# Fitting an antibody to a MerR family transcriptional regulator

This site on a MerR family transcriptional regulator from Betaproteobacteria mixes charged glutamates and arginines with tyrosine rings and small nonpolar residues. A binder must cover the nonpolar surface without burying charges that have no partner.

The target sequence: MSTLIVEEEIQLTLVELCQACNAPAEYVSAWVYEGVLTPSGQTPEDWRFSGESLRRAQQARWLARDMEVNAQGVGIVLDLLDEIAALQSRLQRAGLR

The starting antibody Fv: VH: EVQLVESGGGLVQPGGSLRLSCAASGFDLSTYFMHWVRQAPGKGLEWVASIYAKNNVKSYADSVKGRFTISADTSKNTAYLQMNSLRAEDTAVYYCARLSGFDPSYWGQGTLVTVSS VL: DIQMTQSPSSLSASVGDRVTITCRASQSISDFLAWYQQKPGKAPKLLIYSADSLASGVPSRFSGSRSGTDFTLTISSLQPEDFATYYCQQYLSLPLTFGQGTKVEIK

Co-folded model of the target and the binder:
Amino acid sequence: MSTLIVEEEIQLTLVELCQACNAPAEYVSAWVYEGVLTPSGQTPEDWRFSGESLRRAQQARWLARDMEVNAQGVGIVLDLLDEIAALQSRLQRAGLR
Amino acid sequence: EVQLVESGGGLVQPGGSLRLSCAASGFDLSTYFMHWVRQAPGKGLEWVASIYAKNNVKSYADSVKGRFTISADTSKNTAYLQMNSLRAEDTAVYYCARLSGFDPSYWGQGTLVTVSS
Amino acid sequence: DIQMTQSPSSLSASVGDRVTITCRASQSISDFLAWYQQKPGKAPKLLIYSADSLASGVPSRFSGSRSGTDFTLTISSLQPEDFATYYCQQYLSLPLTFGQGTKVEIK
């Protein structure tokens, strides 16, 4: 309850996001340009990131650092994981275990 | 093996122009930030410019804005630094580098640019 | 812009000595600090990234640490091949900035 509300109200700058997910600005910027993250604002100085972006950036950092996946690949992996979760949810609702 | 090879340095008069090249091998340069860093004789290191070629995103140090242009040709896996209106203070060894914080840094051997009358 | 103030500018030491070089950031850079070694006529070589992580192939006598905005490179027992110039570099954000360097010389 409170965690979800707080995450939706969070508006992090680029520097704040980098610190929170422990990734340098170069990585986070590449994730924005590859569509992994979609902040508000048009330039890096104006970017603002939600709590949802923080969670996604933490996943991206793990893929980039520990699996050595480049920013394009991070986007593909995270999109596929989202699709798998969506499909699993639909199967559960349809009673197809 | 990751390699970066700079070329195009030389002697040029003030107000002149040079184009530096950085040929990359062992990786696709278009999916990394590529940097130019220079070092004046007997001095420290100074960042000059960066490019993320896939999205054509460029940044410049204040000291070179308006005079230098970074670019890349992804079909040749090569980055470029077009240097115009050169000044004596631009005299330096110019390094091409991939300075990602998670991966090992990769630097080329450097190419010397001398701006002198 | 984030300024990196490195000290000392030079030092003299003997083989086997413990050497300590410090670098201070003008504002918080978290752990986004690298240390490089540079020998004359050569490109910089990465020693430490993320303030305290040893780069691949770098001997364990090199170590890094952080206290707030103060960063330290330590060489626990100096070897003949360690006589070089050392630079710190922040990579939190552009412009990337370097310390002015520390030359380590034979005593």
């Amino acid at each position: 309850m409170s965690t979800l509300i707080v995450e939706e109200e969070i508006q992090l700058t680029l520097v704040e996001l980098c610190q929170a997910c422990n990734a340098p600005a170069e990585y986070v910027s590449a994730w924005v340009y590859e569509g992994v993250l979609t902040p508000s604002g048009q330039t890096p100085e104006d970017w603002r990131f939600s709590g949802e972006s923080l969670r996604r950036a933490q996943q991206a950092r793990w893929l980039a650092r520990d699996m050595e996946v480049n920013a394009q690949g991070v986007g593909i992996v995270l999109d596929l994981l989202d699709e798998i979760a969506a499909l699993q949810s639909r199967l559960q609702r349809a009673g197809l275990r | 093996e990751v390699q970066l090879v700079e070329s195009g340095g030389g002697l040029v008069q003030p107000g002149g122009s040079l184009r530096l090249s950085c040929a990359a091998s062992g990786f696709d340069l278009s999916t990394y930030f590529m940097h130019w860093v220079r070092q004046a004789p007997g001095k420290g290191l100074e960042w000059v410019a960066s490019i993320y070629a896939k999205n054509n995103v460029k940044s410049y140090a204040d000291s070179v804005k308006g005079r230098f242009t970074i670019s890349a040709d992804t079909s040749k896996n090569t980055a470029y630094l077009q240097m115009n209106s050169l000044r004596a203070e631009d005299t330096a060894v110019y390094y091409c580098a991939r300075l990602s914080g998670f991966d090992p840094s990769y630097w080329g051997q450097g190419t010397l640019v001398t701006v002198s009358s | 812009d984030i300024q990196m103030t490195q000290s000392p500018s030079s030092l003299s030491a003997s083989v086997g000595d413990r050497v300590t070089i410090t670098c201070r950031a003008s504002q918080s850079i978290s752990d986004f600090l690298a240390w490089y070694q540079q020998k004359p006529g050569k490109a910089p070589k990465l020693l430490i990234y993320s303030a305290d992580s040893l780069a691949s192939g770098v001997p364990s006598r090199f170590s890094g640490s952080r206290s707030g905005t103060d960063f330290t490179l330590t060489i626990s027992s100096l070897q003949p091949e360690d006589f070089a110039t050392y630079y710190c570099q922040q990579y939190l954000s552009l412009p990337l900035t370097f310390g002015q360097g520390t030359k380590v010389e034979i005593k």

Numbering is sequential along each chain. All structures and outcomes here are computed predictions, untested by experiment. Each trial is compared with the working design, the best so far.

## Trial 1: light-chain S28T + F32Y

Problem: Light-chain Ser28 grazes target Gln19, and light-chain Phe32 rests on target Asn22, Ala23 and Pro24. Does S28T + F32Y weaken the predicted interaction?

Solution: Yes, it weakens it, and the starting design stays. No reliable pose emerges to show whether the added methyl or hydroxyl is responsible.

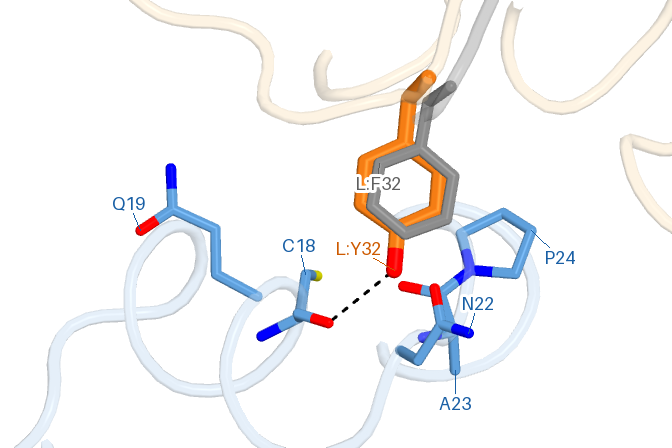
Light-chain F32Y near target Asn22, Ala23 and Pro24, with the old side chain gray, the new one orange and target residues blue. Dashes in these pictures mark polar contacts in a single prediction; the text follows the consensus of the predictions, so the two can differ.

## Trial 2: heavy-chain Y52I + D103E + light-chain L92V

Problem: Heavy-chain Tyr52 lies against target Ala30 and Tyr33 and hydrogen-bonds to Glu34. Heavy-chain Asp103 brushes target Tyr27, while light-chain Leu92 shares a backbone hydrogen bond with target Ala25. These substitutions would impair recognition. True?

Solution: True, predicted recognition suffers greatly. The variant cannot be placed confidently, but isoleucine lacks both tyrosine's ring and its hydroxyl, a plausible cost.

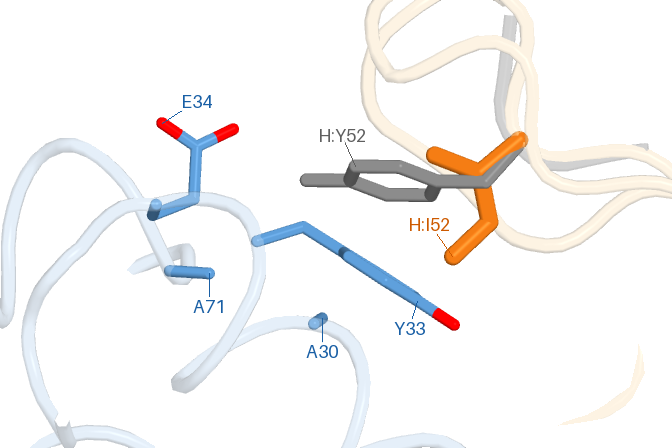
Heavy-chain Y52I overlaid on the earlier pose, near target Ala30, Tyr33 and Glu34.

## Trial 3: heavy-chain F33A + light-chain F32I

Problem: Heavy-chain Phe33 covers target Glu26, Ser29, Ala30 and Tyr33, and light-chain Phe32 covers the target's Asn22–Pro24 loop. Would this variant bind less well than the working design?

Solution: Yes, it is predicted to bind less well. Isoleucine keeps the loop contacts, but alanine reaches only target Glu26. Although light-chain Ser28 gains a backbone hydrogen bond to target Gln19, heavy-chain Tyr52 and Asn55 lose their hydrogen bonds. The heavy-chain ring may help seat its neighbors.

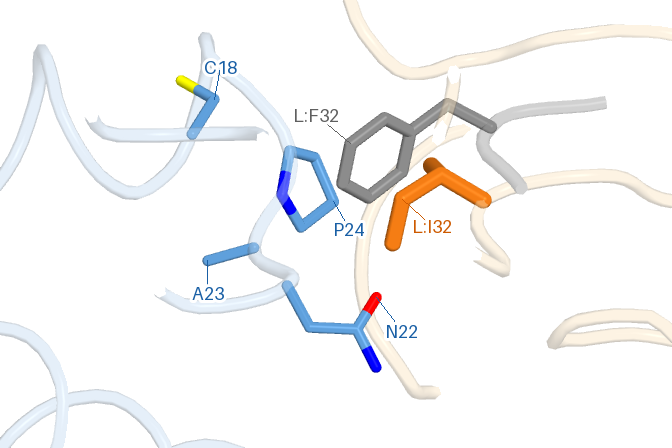
Light-chain F32I beside target Asn22, Ala23 and Pro24.

## Trial 4: heavy-chain L99M + G101L + D103G

Problem: Heavy-chain Leu99 skims target Glu26, and heavy-chain Gly101 and Asp103 skim target Tyr27. Do these substitutions weaken the modelled interaction?

Solution: Yes, severely, and no dependable pose remains. Such slight contacts cannot explain the loss. Removing one glycine and adding another may reshape this loop, CDR-H3.

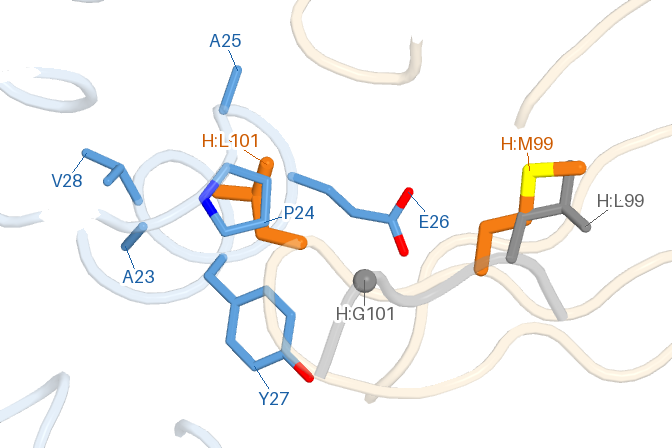
Heavy-chain L99M + G101L overlaid on the earlier pose, near target Pro24, Glu26 and Tyr27.

## Trial 5: heavy-chain F33L + Y52S

Problem: Heavy-chain Phe33 and Tyr52 together line the target helix from Glu26 to Glu34. F33L + Y52S would impair recognition. True?

Solution: True, predicted recognition falls sharply, leaving the pose uncertain. The smaller side chains probably cannot cover the helix as the two rings do.

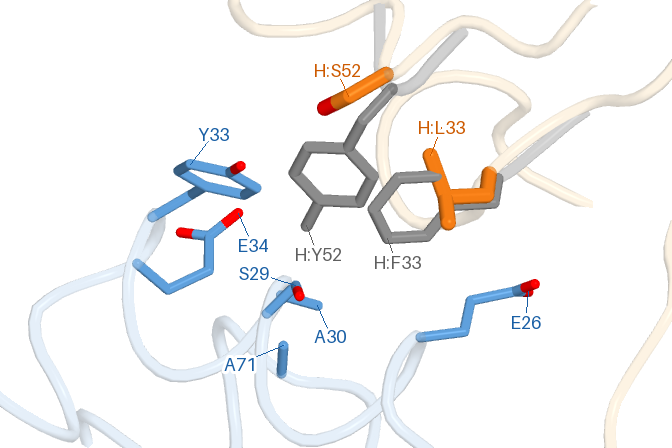
Heavy-chain F33L + Y52S overlaid on the earlier pose, near target Glu26, Ala30, Tyr33 and Glu34.

## Trial 6: heavy-chain F33W + N55Q

Problem: Heavy-chain Phe33 sits on that helix, and heavy-chain Asn55 touches target Tyr33 and hydrogen-bonds to its backbone. Would this variant bind less well?

Solution: No, it is expected to bind about as well, and is not adopted. Glutamine preserves asparagine's contacts. Tryptophan covers less of the helix but hydrogen-bonds to target Ser29 and the Glu26 backbone, perhaps an even trade.

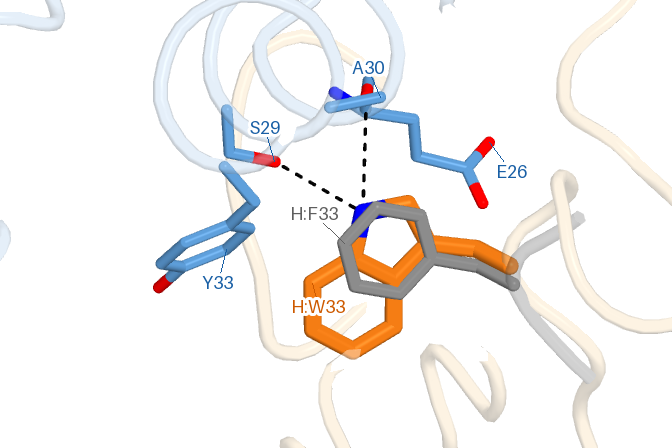
Heavy-chain F33W with target Glu26, Ser29, Ala30 and Tyr33.

## Trial 7: light-chain S30F + Y91F

Problem: Light-chain Ser30 just reaches target Gln19, and light-chain Tyr91 leans on target Pro24. Does S30F + Y91F weaken the computed interaction?

Solution: Yes, it weakens it. With no trustworthy pose, either the new bulk or tyrosine's lost hydroxyl could be the cause.

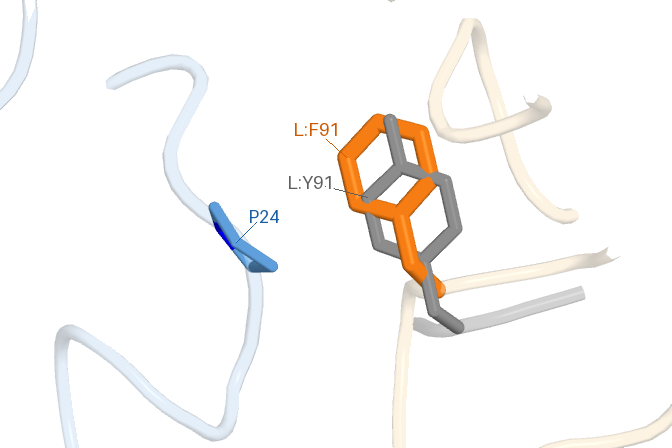
Light-chain Y91F beside target Pro24.

## Trial 8: heavy-chain H35F + Y52P

Problem: Heavy-chain His35 and Tyr52 hydrogen-bond to target Glu26 and Glu34, respectively. H35F + Y52P would impair recognition. True?

Solution: True, predicted recognition is badly impaired, and the pose is unresolved. Neither new side chain can donate a hydrogen bond to glutamate, and proline may also distort the backbone.

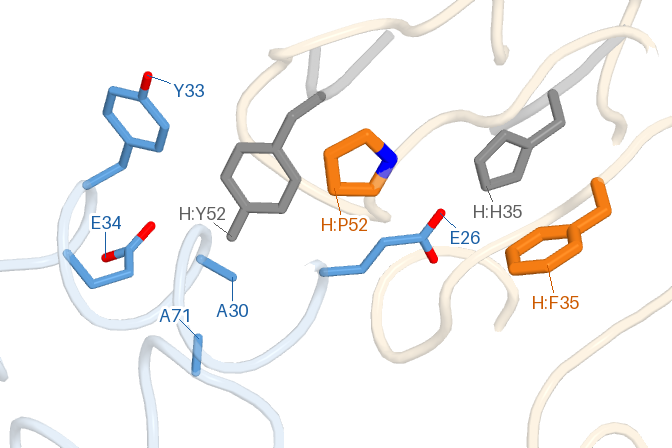
Heavy-chain H35F + Y52P with target Glu26, Tyr33 and Glu34.

## Trial 9: heavy-chain L99I + G101D + light-chain F32W

Problem: Heavy-chain Leu99 and Gly101 lightly touch target Glu26 and Tyr27, respectively, while light-chain Phe32 lies on the target's Asn22–Pro24 loop. Would this variant bind less well?

Solution: Yes, weaker binding is predicted, with no clear pose. Tryptophan may crowd the loop, or aspartate may be unwelcome near the target's glutamates.

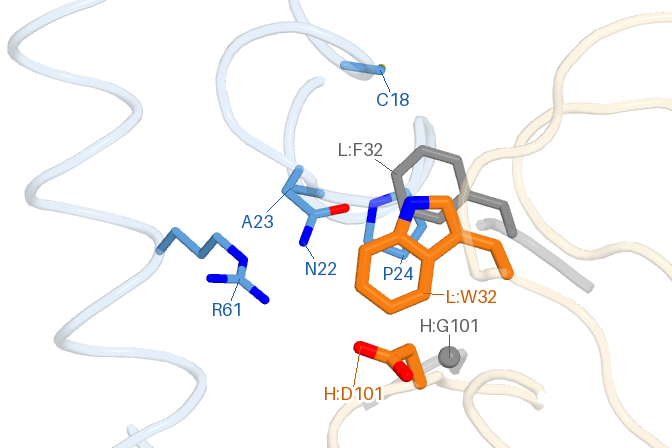
Light-chain F32W + heavy-chain G101D with target Asn22, Pro24 and Arg61.

## Trial 10: light-chain S93L + L96Y

Problem: Light-chain Ser93 grazes target Ala25, and light-chain Leu96 makes no lasting target contact. Does S93L + L96Y weaken the interaction?

Solution: No, the predicted interaction tightens, and this becomes the working design. Leucine meets target Val15, and tyrosine hydrogen-bonds to target Glu26. Pairing nonpolar side chains and giving a carboxylate another donor could both help.

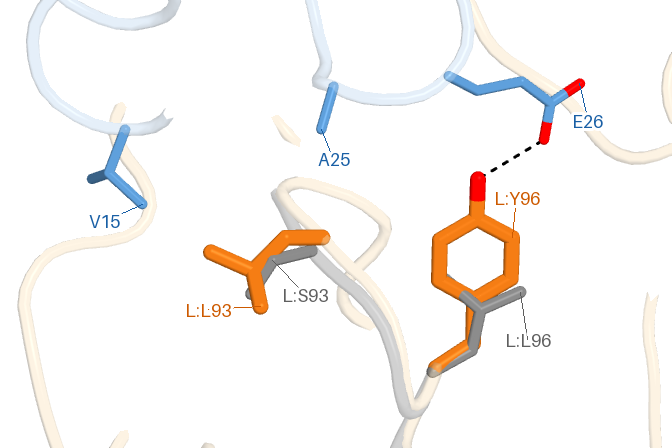
Light-chain S93L + L96Y with target Val15, Ala25 and Glu26.

## Trial 11: heavy-chain K54H + D103L

Problem: Heavy-chain Lys54 forms a salt bridge with target Glu34, and heavy-chain Asp103 now hydrogen-bonds to target Tyr27. K54H + D103L would impair recognition. True?

Solution: Not true; predicted recognition improves, and both substitutions carry forward. Histidine hydrogen-bonds to target Glu34 and Gln72, leucine touches target Glu68, and heavy-chain Thr31 gains contact with target Gln72. Bridging two target helices may outweigh the salt bridge, and removing a negative charge near Glu68 may ease repulsion.

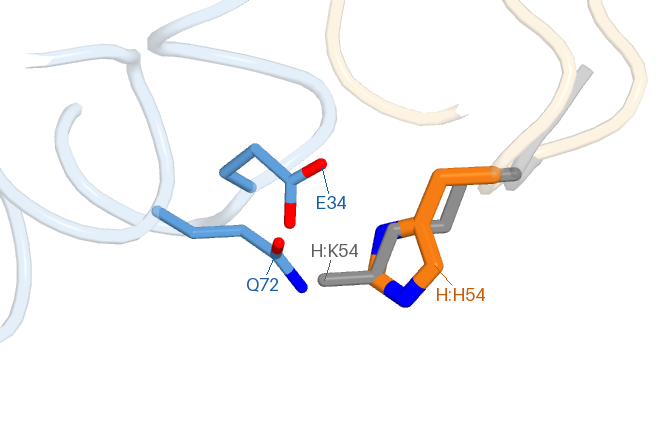
Heavy-chain K54H with target Glu34 and Gln72.

## Trial 12: heavy-chain L99R + light-chain Y91K

Problem: Heavy-chain Leu99 brushes target Glu26, and light-chain Tyr91 rests on target Pro24. Would this variant bind less well than the working design?

Solution: Yes, far less well in the prediction. Arginine forms a salt bridge with target Glu26, but lysine scarcely reaches Pro24, and heavy-chain Thr31 loses contacts with target Asn70 and Gln72. Burying two charges while giving up a ring may cost more than one ion pair repays.

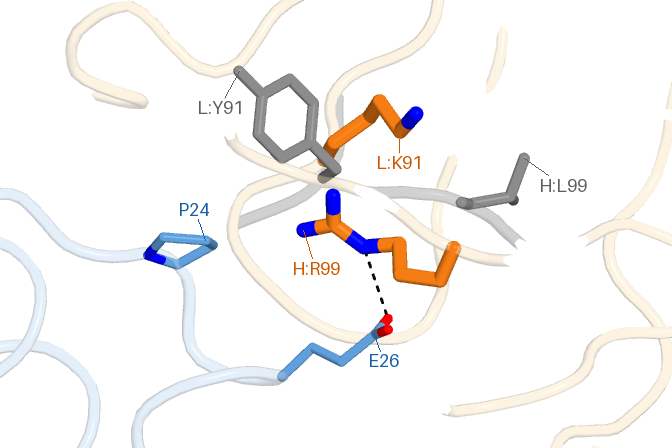
Heavy-chain L99R + light-chain Y91K with target Pro24 and Glu26.

## Trial 13: heavy-chain Y32L + N55T + light-chain Y96W

Problem: Heavy-chain Tyr32 touches target Asn70, heavy-chain Asn55 hydrogen-bonds to the target's Tyr33 backbone, and light-chain Tyr96 hydrogen-bonds to target Glu26. Do these substitutions weaken the interaction?

Solution: No, the modelled interaction tightens, and all three are kept. Both hydrogen bonds disappear: threonine simply rests on target Tyr33, and tryptophan hardly meets Glu26. The new leucine has no stable contact. However, heavy-chain Leu99 settles against target Pro24 and Glu26, and heavy-chain Thr31 against target Asn70. The substituted residues' own contacts do not explain the gain, which may come from this repacking.

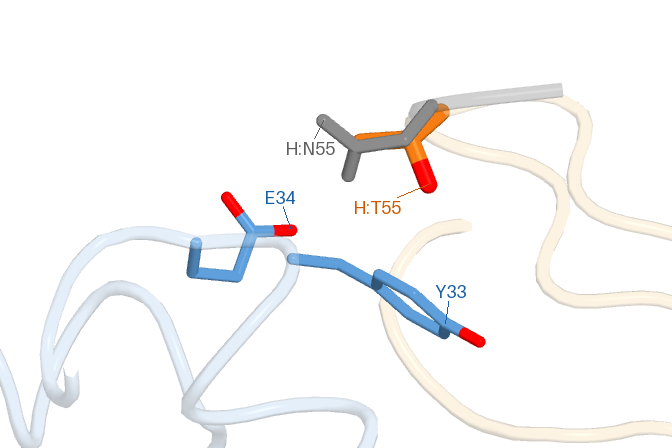
Heavy-chain N55T beside target Tyr33 and Glu34.

## Trial 14: heavy-chain Y52H + light-chain S30F

Problem: Heavy-chain Tyr52 contacts target Ala30, Tyr33 and Glu34, while light-chain Ser30 skims target Gln19 and Asn22. Y52H + S30F would impair recognition. True?

Solution: True, computed recognition drops steeply, without a credible pose. Histidine may be too short to replace tyrosine, though S30F, also present in trial 7, could contribute.

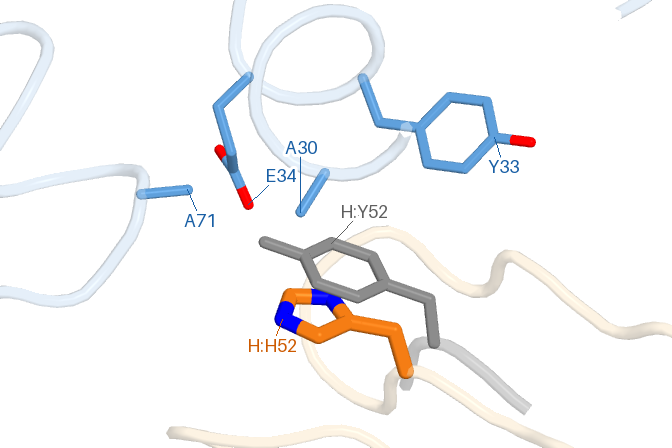
Heavy-chain Y52H overlaid on the earlier pose, near target Ala30, Tyr33 and Glu34.

## Trial 15: heavy-chain Y52K + light-chain F32Y

Problem: Heavy-chain Tyr52 hydrogen-bonds to target Glu34, and light-chain Phe32 covers target Asn22–Pro24. Would this variant bind less well?

Solution: Yes, much weaker binding is expected, and its placement is uncertain. Lysine could in principle pair with glutamate, but probably cannot replace the ring's flat surface.

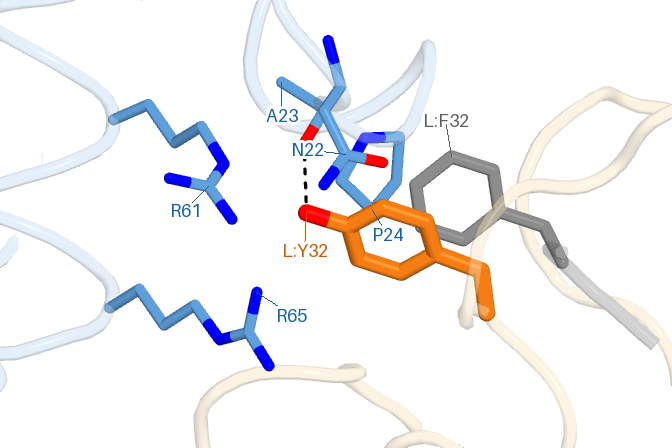
Light-chain F32Y with target Asn22, Ala23, Pro24, Arg61 and Arg65.

## Trial 16: heavy-chain Y52N + T55Y

Problem: Heavy-chain Tyr52 spans target Ala30, Tyr33 and Glu34, and heavy-chain Thr55 also touches target Tyr33. Does Y52N + T55Y weaken the predicted interaction?

Solution: Yes, greatly. Asparagine makes no steady contact, while the new tyrosine takes over the old one's contacts, including the hydrogen bond to target Glu34. Yet heavy-chain Thr31 loses target Asn70 and Gln72, suggesting that relocating the ring shifts the binder.

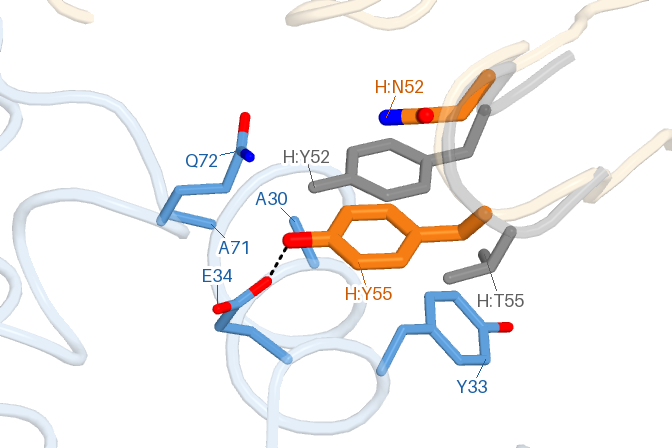
Heavy-chain Y52N + T55Y with target Ala30, Tyr33, Glu34 and Gln72.

## Trial 17: heavy-chain F33M + F102I + light-chain L93M

Problem: Heavy-chain Phe33 touches target Glu26, Ser29 and Tyr33. Heavy-chain Phe102 nestles among target Ala23, Pro24, Tyr27, Arg61, Ala64 and Arg65, and light-chain Leu93 meets target Val15. These substitutions would impair recognition. True?

Solution: True, predicted recognition is far poorer. Heavy-chain Met33 retains only target Glu26, and heavy-chain Ile102 only target Arg65. Light-chain Met93 keeps target Val15 and adds Ala25, so the lost rings are the likelier cause.

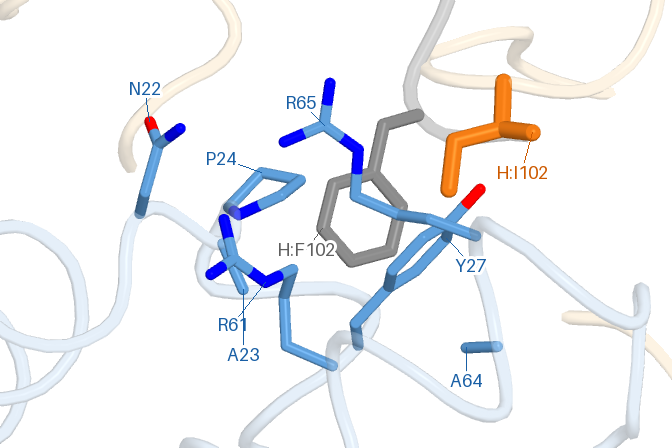
Heavy-chain F102I among target Pro24, Tyr27, Arg61 and Arg65.

## The resulting design

The best design comes from trial 13 and is predicted to bind far better than the start. Relative to the starting sequence, it carries heavy-chain Y32L + K54H + N55T + D103L and light-chain S93L + L96W.

Its sequence: VH: EVQLVESGGGLVQPGGSLRLSCAASGFDLSTLFMHWVRQAPGKGLEWVASIYAHTNVKSYADSVKGRFTISADTSKNTAYLQMNSLRAEDTAVYYCARLSGFLPSYWGQGTLVTVSS VL: DIQMTQSPSSLSASVGDRVTITCRASQSISDFLAWYQQKPGKAPKLLIYSADSLASGVPSRFSGSRSGTDFTLTISSLQPEDFATYYCQQYLLLPWTFGQGTKVEIK

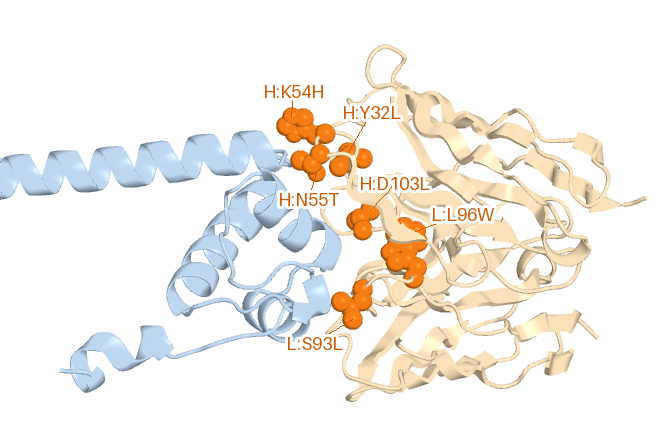
The final complex, with the target pale blue, the binder pale orange and side chains that differ from the start as orange spheres.

## What this target wants

Because substitutions always come in groups here, preferences at single positions are inferences.

The predictions favor an aromatic core: heavy-chain Phe33 and Tyr52 along the target's Glu26–Glu34 helix, heavy-chain Phe102 among target Pro24, Tyr27 and the arginines, and light-chain Phe32 on the target's Asn22–Pro24 loop. Tryptophan appears tolerable at heavy-chain position 33, but every variant replacing heavy-chain Tyr52 or light-chain Phe32 fares worse.

Around that core, they favor hydrogen-bond donors, with heavy-chain His35 facing target Glu26 and heavy-chain His54 bridging target Glu34 and Gln72. At the edges, heavy-chain Thr31 holds target Asn70, and nonpolar light-chain Leu93 suits target Val15.

They discourage shrinking or relocating the core rings, replacing heavy-chain Gly101 or light-chain Tyr91, adding bulk at light-chain Ser30, and giving up packing to place positive charges near the glutamates.